Client: Which surface of the target does the binder cover?

Consultant: The target is a DUF5678 domain-containing protein from Brachyspira, possibly just one domain of it. The binder, a nanobody, lies across a short strand, the helices on either side and nearby loops. Every structure and binding outcome here comes from computation, and none from measurement.

Client: The target sequence is: MNEPTLEEVQKEIDKNYDFFLKELPNIINLYNNKYALLKNAEIIDYFDTMDDAIKYAKIRFEDGLYSIQKVNETPVSLGYIGSFLNA

The starting nanobody is: QVQLVESGGGLVQAGGSLRLSCAASRSTFIIYYVGWYRQAPGKQRELVADIWSDGSTTYADSVKGRFTIARDNAKNTAYLQMNSLKPEDTAVYYCNAYVEGRGVPQLWGQGTQVTVSS

Computed backbone of the complex, before any changes:
Amino acid sequence: MNEPTLEEVQKEIDKNYDFFLKELPNIINLYNNKYALLKNAEIIDYFDTMDDAIKYAKIRFEDGLYSIQKVNETPVSLGYIGSFLNA
Amino acid sequence: QVQLVESGGGLVQAGGSLRLSCAASRSTFIIYYVGWYRQAPGKQRELVADIWSDGSTTYADSVKGRFTIARDNAKNTAYLQMNSLKPEDTAVYYCNAYVEGRGVPQLWGQGTQVTVSS
Repeated sequence: MNEPTLEEVQKEIDKNYDFFLKELPNIINLYNNKYALLKNAEIIDYFDTMDDAIKYAKIRFEDGLYSIQKVNETPVSLGYIGSFLNA
Repeated sequence: QVQLVESGGGLVQAGGSLRLSCAASRSTFIIYYVGWYRQAPGKQRELVADIWSDGSTTYADSVKGRFTIARDNAKNTAYLQMNSLKPEDTAVYYCNAYVEGRGVPQLWGQGTQVTVSS
């Protein structure tokens, strides 16, 4: 099987999450409650449901390296809590 | 760590039935998608059946009418009921799921062998 390792998946999730947090103030009012698909520290597109995001990603990205984040009023503490994630 | 665990495989005579289960190792995760895939020796892995969080399903043409996928969200478990089994159904069966967690991790099980004898 050509599936990515759990380590590769986790690294992709982590870098996409960091980018997502930086962008959240810019996108929250426009895409509130949508699902953002992220790859390579970029937002690819937004979807109305989790299923739509997964469906698109499975078709477009065969390497399995991407992540999905719901766009909502995030814990402001997570942006500040970058140190918690490293602790 | 969250892991997917397949169970229910084994040896069965043609015409028989098996029920495969796919469960997440931790009970707190929501499963958004579960797909069953199979791979016979020397062949590419193929989708057998999947089920989405809205309950919609897809089946490979080769299993339609014989296999049924279902989920039990309370147990975080998906099932593949396999009826009227044929020798050509012999394969390792893998579950693939997208689960609740940061980034919606995609997980694969390690596989369970299904062998259908004539």

Numbering runs sequentially along each chain, without an antibody scheme. Where do the two meet?

Consultant: The binder's CDR2 sits against the helix carrying target D51, I54 and K55, while CDR1 touches target M50 and K58. CDR3 runs along the strand at target I68 and reaches I13, D14 and Y17 on another helix. Framework residues meet target E3 and K58. Each variant applies its substitutions to the best design so far and is compared with it.

Client: What does G103->L/Q106->S do in CDR3?

Consultant: Predicted binding is much weaker. G103 originally makes a backbone hydrogen bond with the backbone of target I68, and Q106 only grazes target K58, G64 and Y66. The variant has no reliable placement, and the two effects cannot be separated.

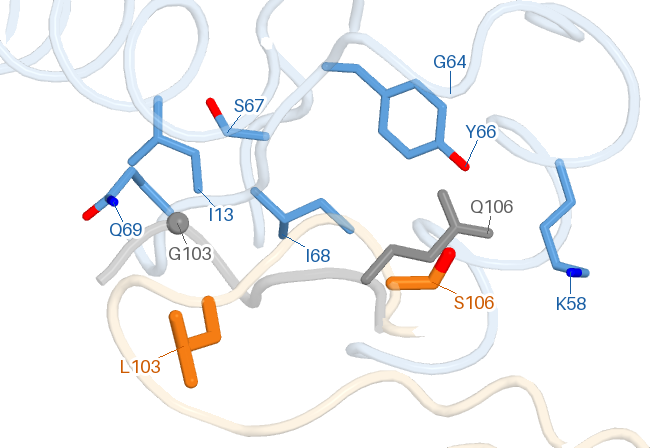
G103->L/Q106->S is overlaid on the earlier pose near target I68 and Y66, with old side chains gray, new ones orange and target residues blue. Only one of the repeated predictions is pictured each time, with dashes for its possible hydrogen bonds; a bond that most other predictions lack is treated as absent in the text.

Client: And V104->K, in the same loop?

Consultant: It greatly weakens predicted binding. Valine rests against target M50 and I68. In a shifted pose, lysine instead lies against target I13 and Y17 and forms a salt bridge with D14, while binder P105 loses target I13. The original hydrophobic spot probably suits a charge poorly.

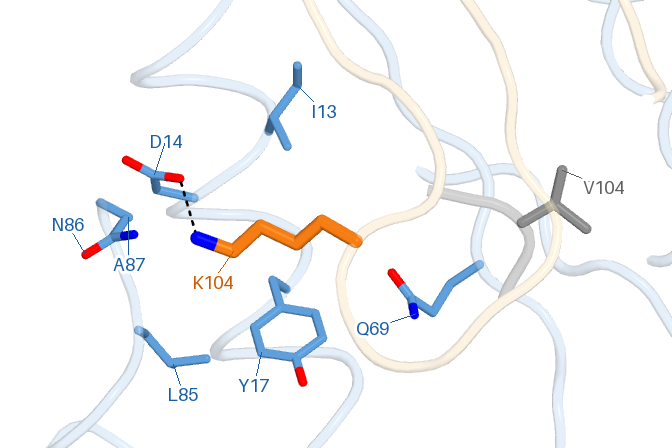
V104->K appears near target I13, D14 and Y17, with the old binder overlaid on the new pose.

Client: How about Y32->V in CDR1?

Consultant: Binding is predicted to be far weaker. The tyrosine covers target M50, and with valine no dependable pose emerges. In this design, the ring may help seat the binder.

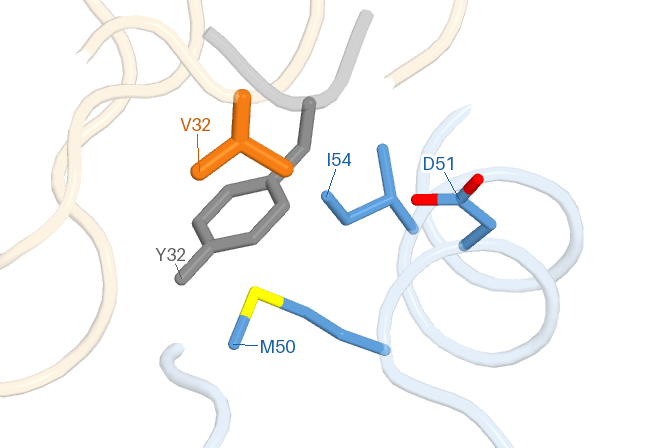
Y32->V is shown with target M50, D51 and I54.

Client: What comes of S53->G/N96->K/G103->D?

Consultant: Much weaker predicted binding, with no settled pose. S53 in CDR2 normally hydrogen-bonds to target D51, as N96 in CDR3 does to target K58. Glycine removes a hydroxyl, lysine may repel K58, and position 103 changes too, so any could contribute.

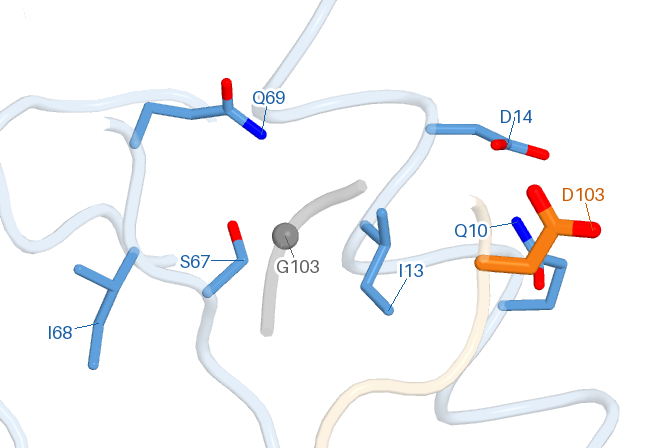
G103->D is overlaid on the earlier pose near target S67, I68 and Q69.

Client: What about W52->T/G103->A/Q106->P?

Consultant: Predicted binding is again far weaker, and the placement uncertain. W52 in CDR2 spreads over target D51, I54 and K55, a surface threonine could hardly cover, but the CDR3 substitutions prevent assigning the loss.

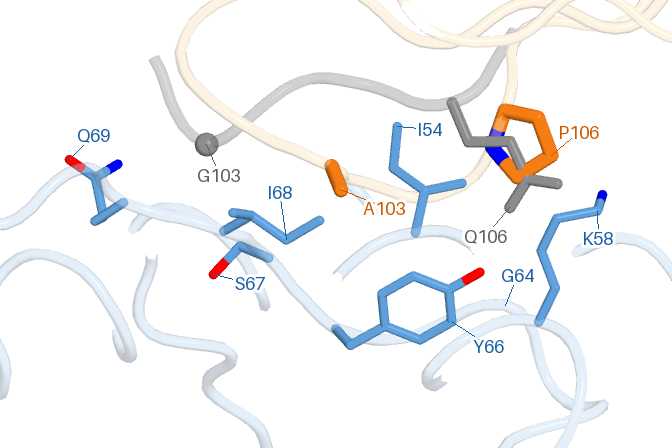
G103->A and Q106->P are overlaid on the earlier pose near target Y66 and I68.

Client: And G103->E alone?

Consultant: That is enough to make predicted binding much weaker and leave no credible pose. Since glycine lies backbone to backbone with target I68, a side chain may crowd the strand or restrict the loop's shape.

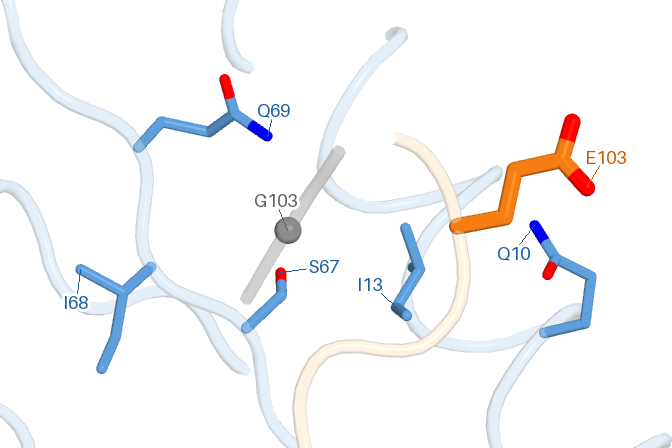
G103->E is overlaid on the earlier pose near target I13, S67 and I68.

Client: How does Y32->E/S53->G/G103->Y fare?

Consultant: The prediction is for far weaker binding, without a trustworthy pose. The variant alters the residues touching target M50, D51 and I68 all at once, so none can be singled out.

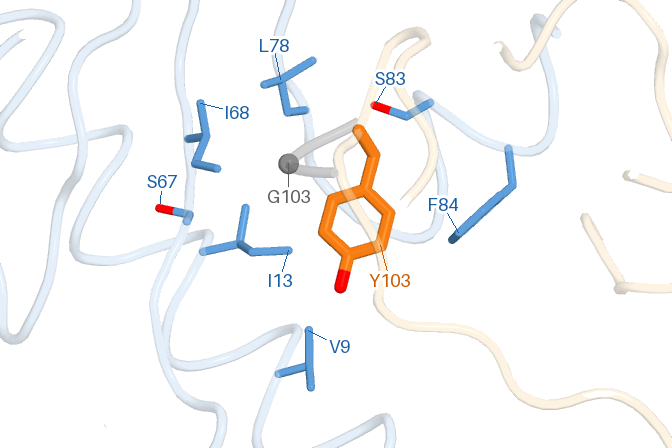
G103->Y is shown with target V9, I13, S67 and I68.

Client: What happens with Y98->G in CDR3?

Consultant: Predicted binding becomes much weaker, and the binder finds no clear seat. Y98 nestles against target I54, K58 and Y66 and hydrogen-bonds to Y66. Glycine presumably leaves that space empty.

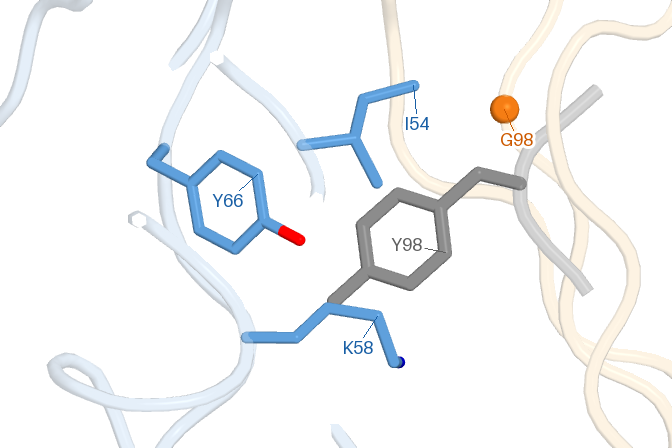
Y98->G is shown with target I54, K58 and Y66.

Client: And Y98->F?

Consultant: Predicted binding is stronger, making this the best design so far. Phenylalanine keeps the packing against target I54, K58 and Y66 but gives up the hydrogen bond. Set beside glycine, this suggests the ring matters and the hydroxyl is dispensable.

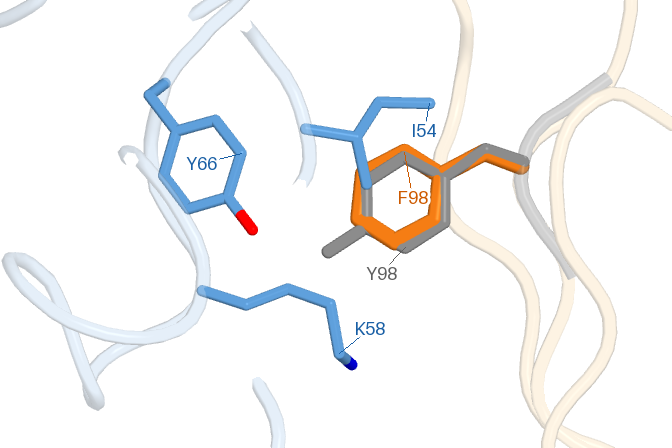
Y98->F is shown with target I54, K58 and Y66.

Client: With F98 in place, what does R102->S do in CDR3?

Consultant: It leaves predicted binding far weaker. Arginine forms a salt bridge with target D14 and leans on Y17, whereas serine offers only a backbone hydrogen bond to target Q69. The pose moves, and binder G103 loses its bond with target I68. Length and charge both seem useful here.

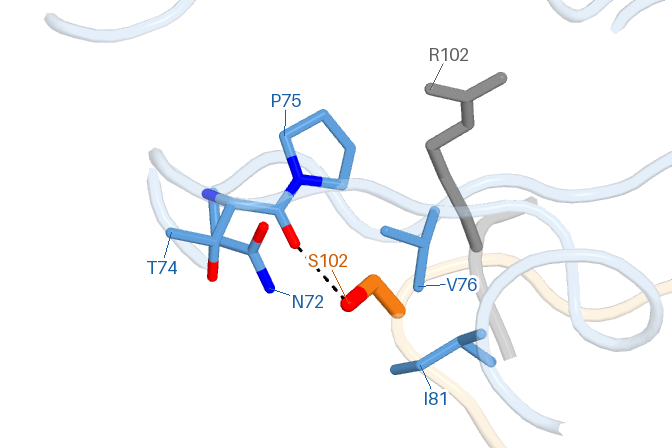
R102->S appears near target N72, T74 and V76, with the old binder overlaid on the new pose.

Client: How does R102->K compare?

Consultant: Predicted binding is essentially unchanged, so arginine stays. Lysine preserves the contacts with target D14 and Y17 and adds I13, which binder P105 loses. Either long, positive side chain appears to serve.

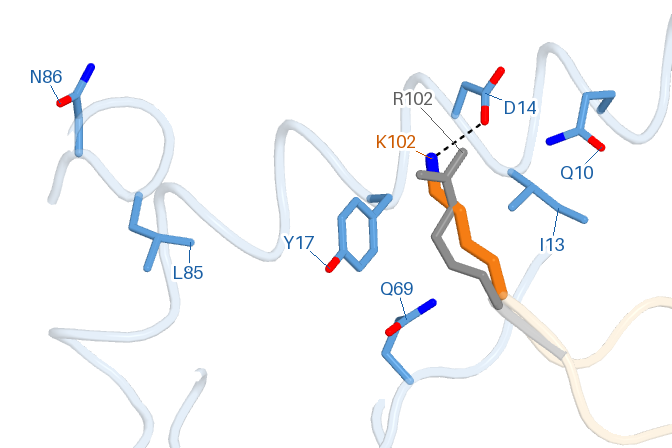
R102->K is shown with target I13, D14 and Y17.

Client: What about N96->D/G103->L?

Consultant: The pair gives much weaker predicted binding. Aspartate turns the hydrogen bond with target K58 into a salt bridge. Leucine presses against target I13, S67 and Q69 in place of the backbone bond with I68, and the pose shifts. The other variants at 103 make leucine the likelier cause, though it is not isolated.

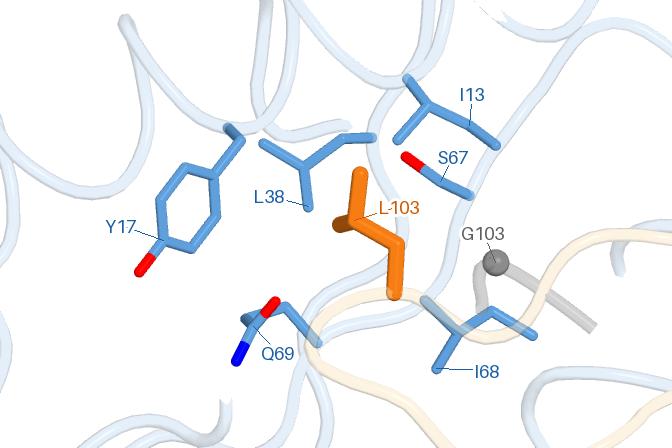
G103->L is shown with target I13, S67, I68 and Q69.

Client: And L107->F, at the end of CDR3?

Consultant: Binding is predicted to be weaker. Leucine only brushes target L6, and phenylalanine sits firmly against it, but binder P105 loses target I13. The larger ring may gain one contact by disturbing another.

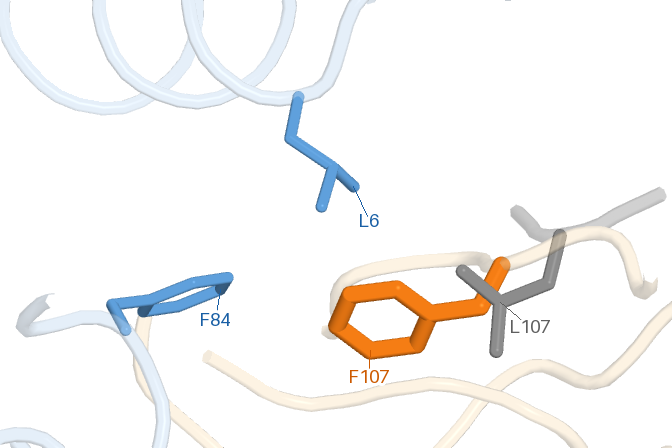
L107->F is shown with target L6 and F84.

Client: What does S53->T/Q106->P give?

Consultant: Stronger predicted binding, and both substitutions are carried forward. Threonine retains the hydrogen bonds to target D51, while proline settles against target G64 and Y66, which glutamine hardly reaches. Binder Q3 gains target L6, binder F98 gains target I68, and G103 trades its bond with I68 for one to target Q69. Proline may steady the loop, but the credit cannot be divided.

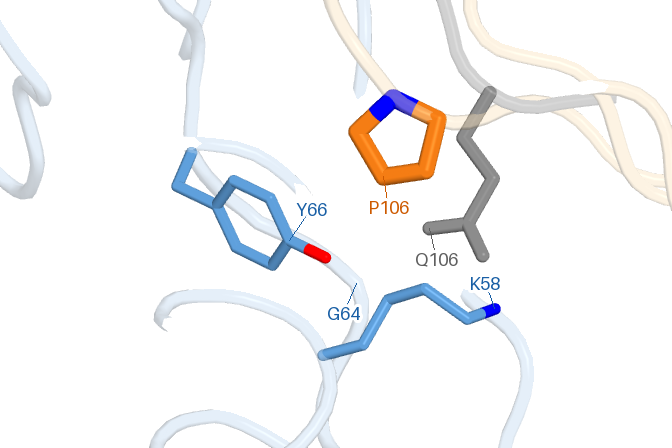
Q106->P is shown with target K58, G64 and Y66.

Client: From there, how about T53->R/E100->V?

Consultant: Predicted binding is far weaker, with no convincing pose. T53 bonds to target D51, and E100 in CDR3 touches target V76. Arginine might be too bulky despite complementing D51's charge, or the loss of glutamate may matter.

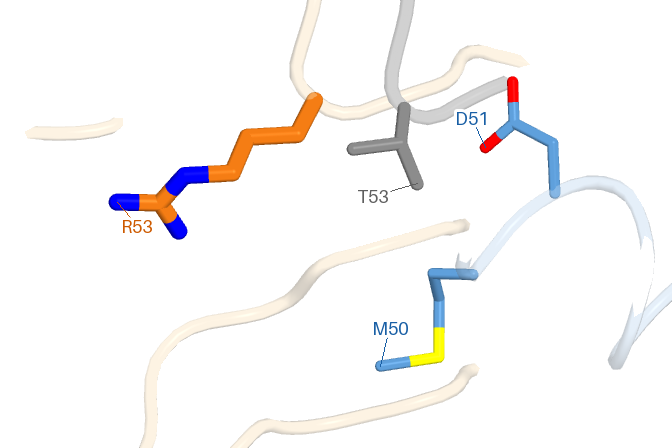
T53->R is shown with target M50 and D51.

Client: And Y32->V/D54->S/P105->F?

Consultant: These strengthen predicted binding, and all three are kept. In CDR2, serine retains the backbone bond to target D51, adds a hydrogen bond and removes a negative charge beside it. In CDR3, phenylalanine keeps proline's contacts with target V9 and I13 and adds S67. Binder R102 takes over from G103 in bonding to target Q69. V32 has no consistent contact, so the ring at 32 is dispensable here, although Y32->V alone sharply weakens predicted binding in the starting design. Other substitutions may compensate, but none is isolated.

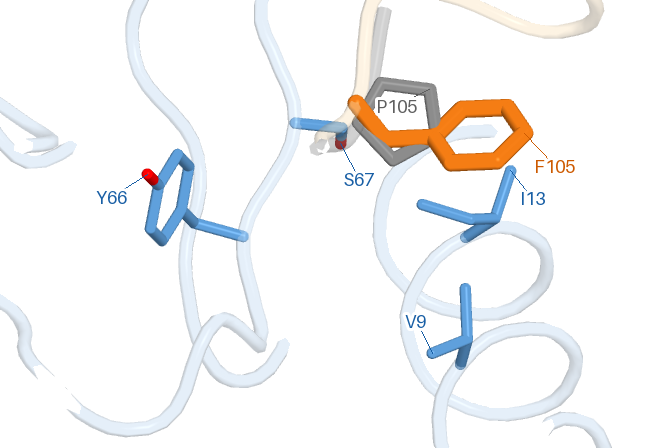
P105->F is shown with target V9, I13 and S67.

Client: What does T53->E/R102->Q do to that design?

Consultant: Predicted binding comes out weaker. Glutamate loses threonine's contacts with target M50 and D51, perhaps repelled by the latter, and binder S54 loses its backbone bond to D51. Glutamine still touches target Y17 but drops the bonds to D14 and Q69. Either substitution could be responsible.

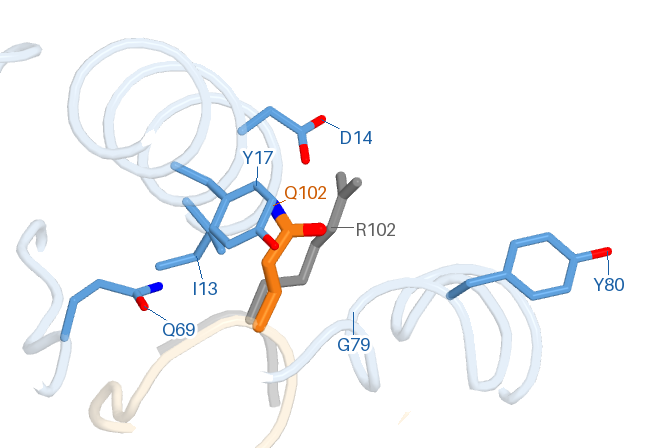
R102->Q is shown with target D14, Y17 and Q69.

Client: Which design is best overall?

Consultant: The one carrying Y32->V/S53->T/D54->S/Y98->F/P105->F/Q106->P. Its predicted binding is far stronger than the starting design's, and its interface is modelled with confidence.

Its sequence is: QVQLVESGGGLVQAGGSLRLSCAASRSTFIIVYVGWYRQAPGKQRELVADIWTSGSTTYADSVKGRFTIARDNAKNTAYLQMNSLKPEDTAVYYCNAFVEGRGVFPLWGQGTQVTVSS

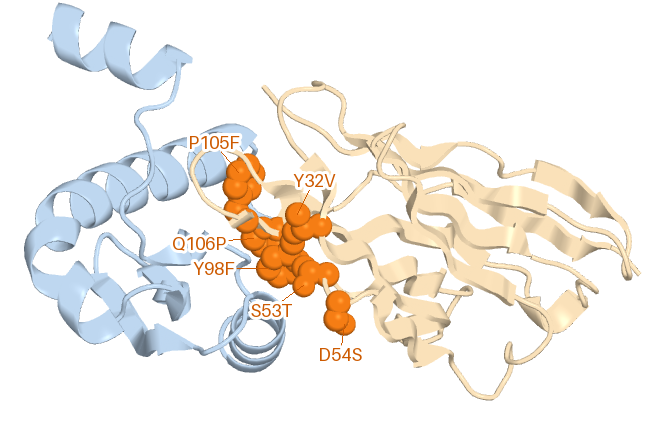
The final complex shows the target in pale blue, the binder in pale orange and the side chains that differ from the start as orange spheres.

Client: So what does this target want from a binder?

Consultant: The predictions favor a ring at binder 98, preferably phenylalanine, against target I54, K58 and Y66, and a long, positive side chain at 102 for target D14 and Y17. They favor glycine at 103 and valine at 104, which ends up touching target M50 and pairing with the backbone of I68.

With evidence only from combined substitutions, they also favor small hydroxyl side chains at binder 53 and 54 for target D51, phenylalanine at 105 over target V9 and I13, and proline at 106 against target G64 and Y66. The best design retains W52 on the target helix, and Y37 and N96 bonded to target K58.

The predictions argue against side chains at binder 103, lysine at 104, stripping down 98 or 102, phenylalanine at 107 and, less certainly, long charged residues at 53. Whether position 32 can lose its ring appears to depend on the rest of the design.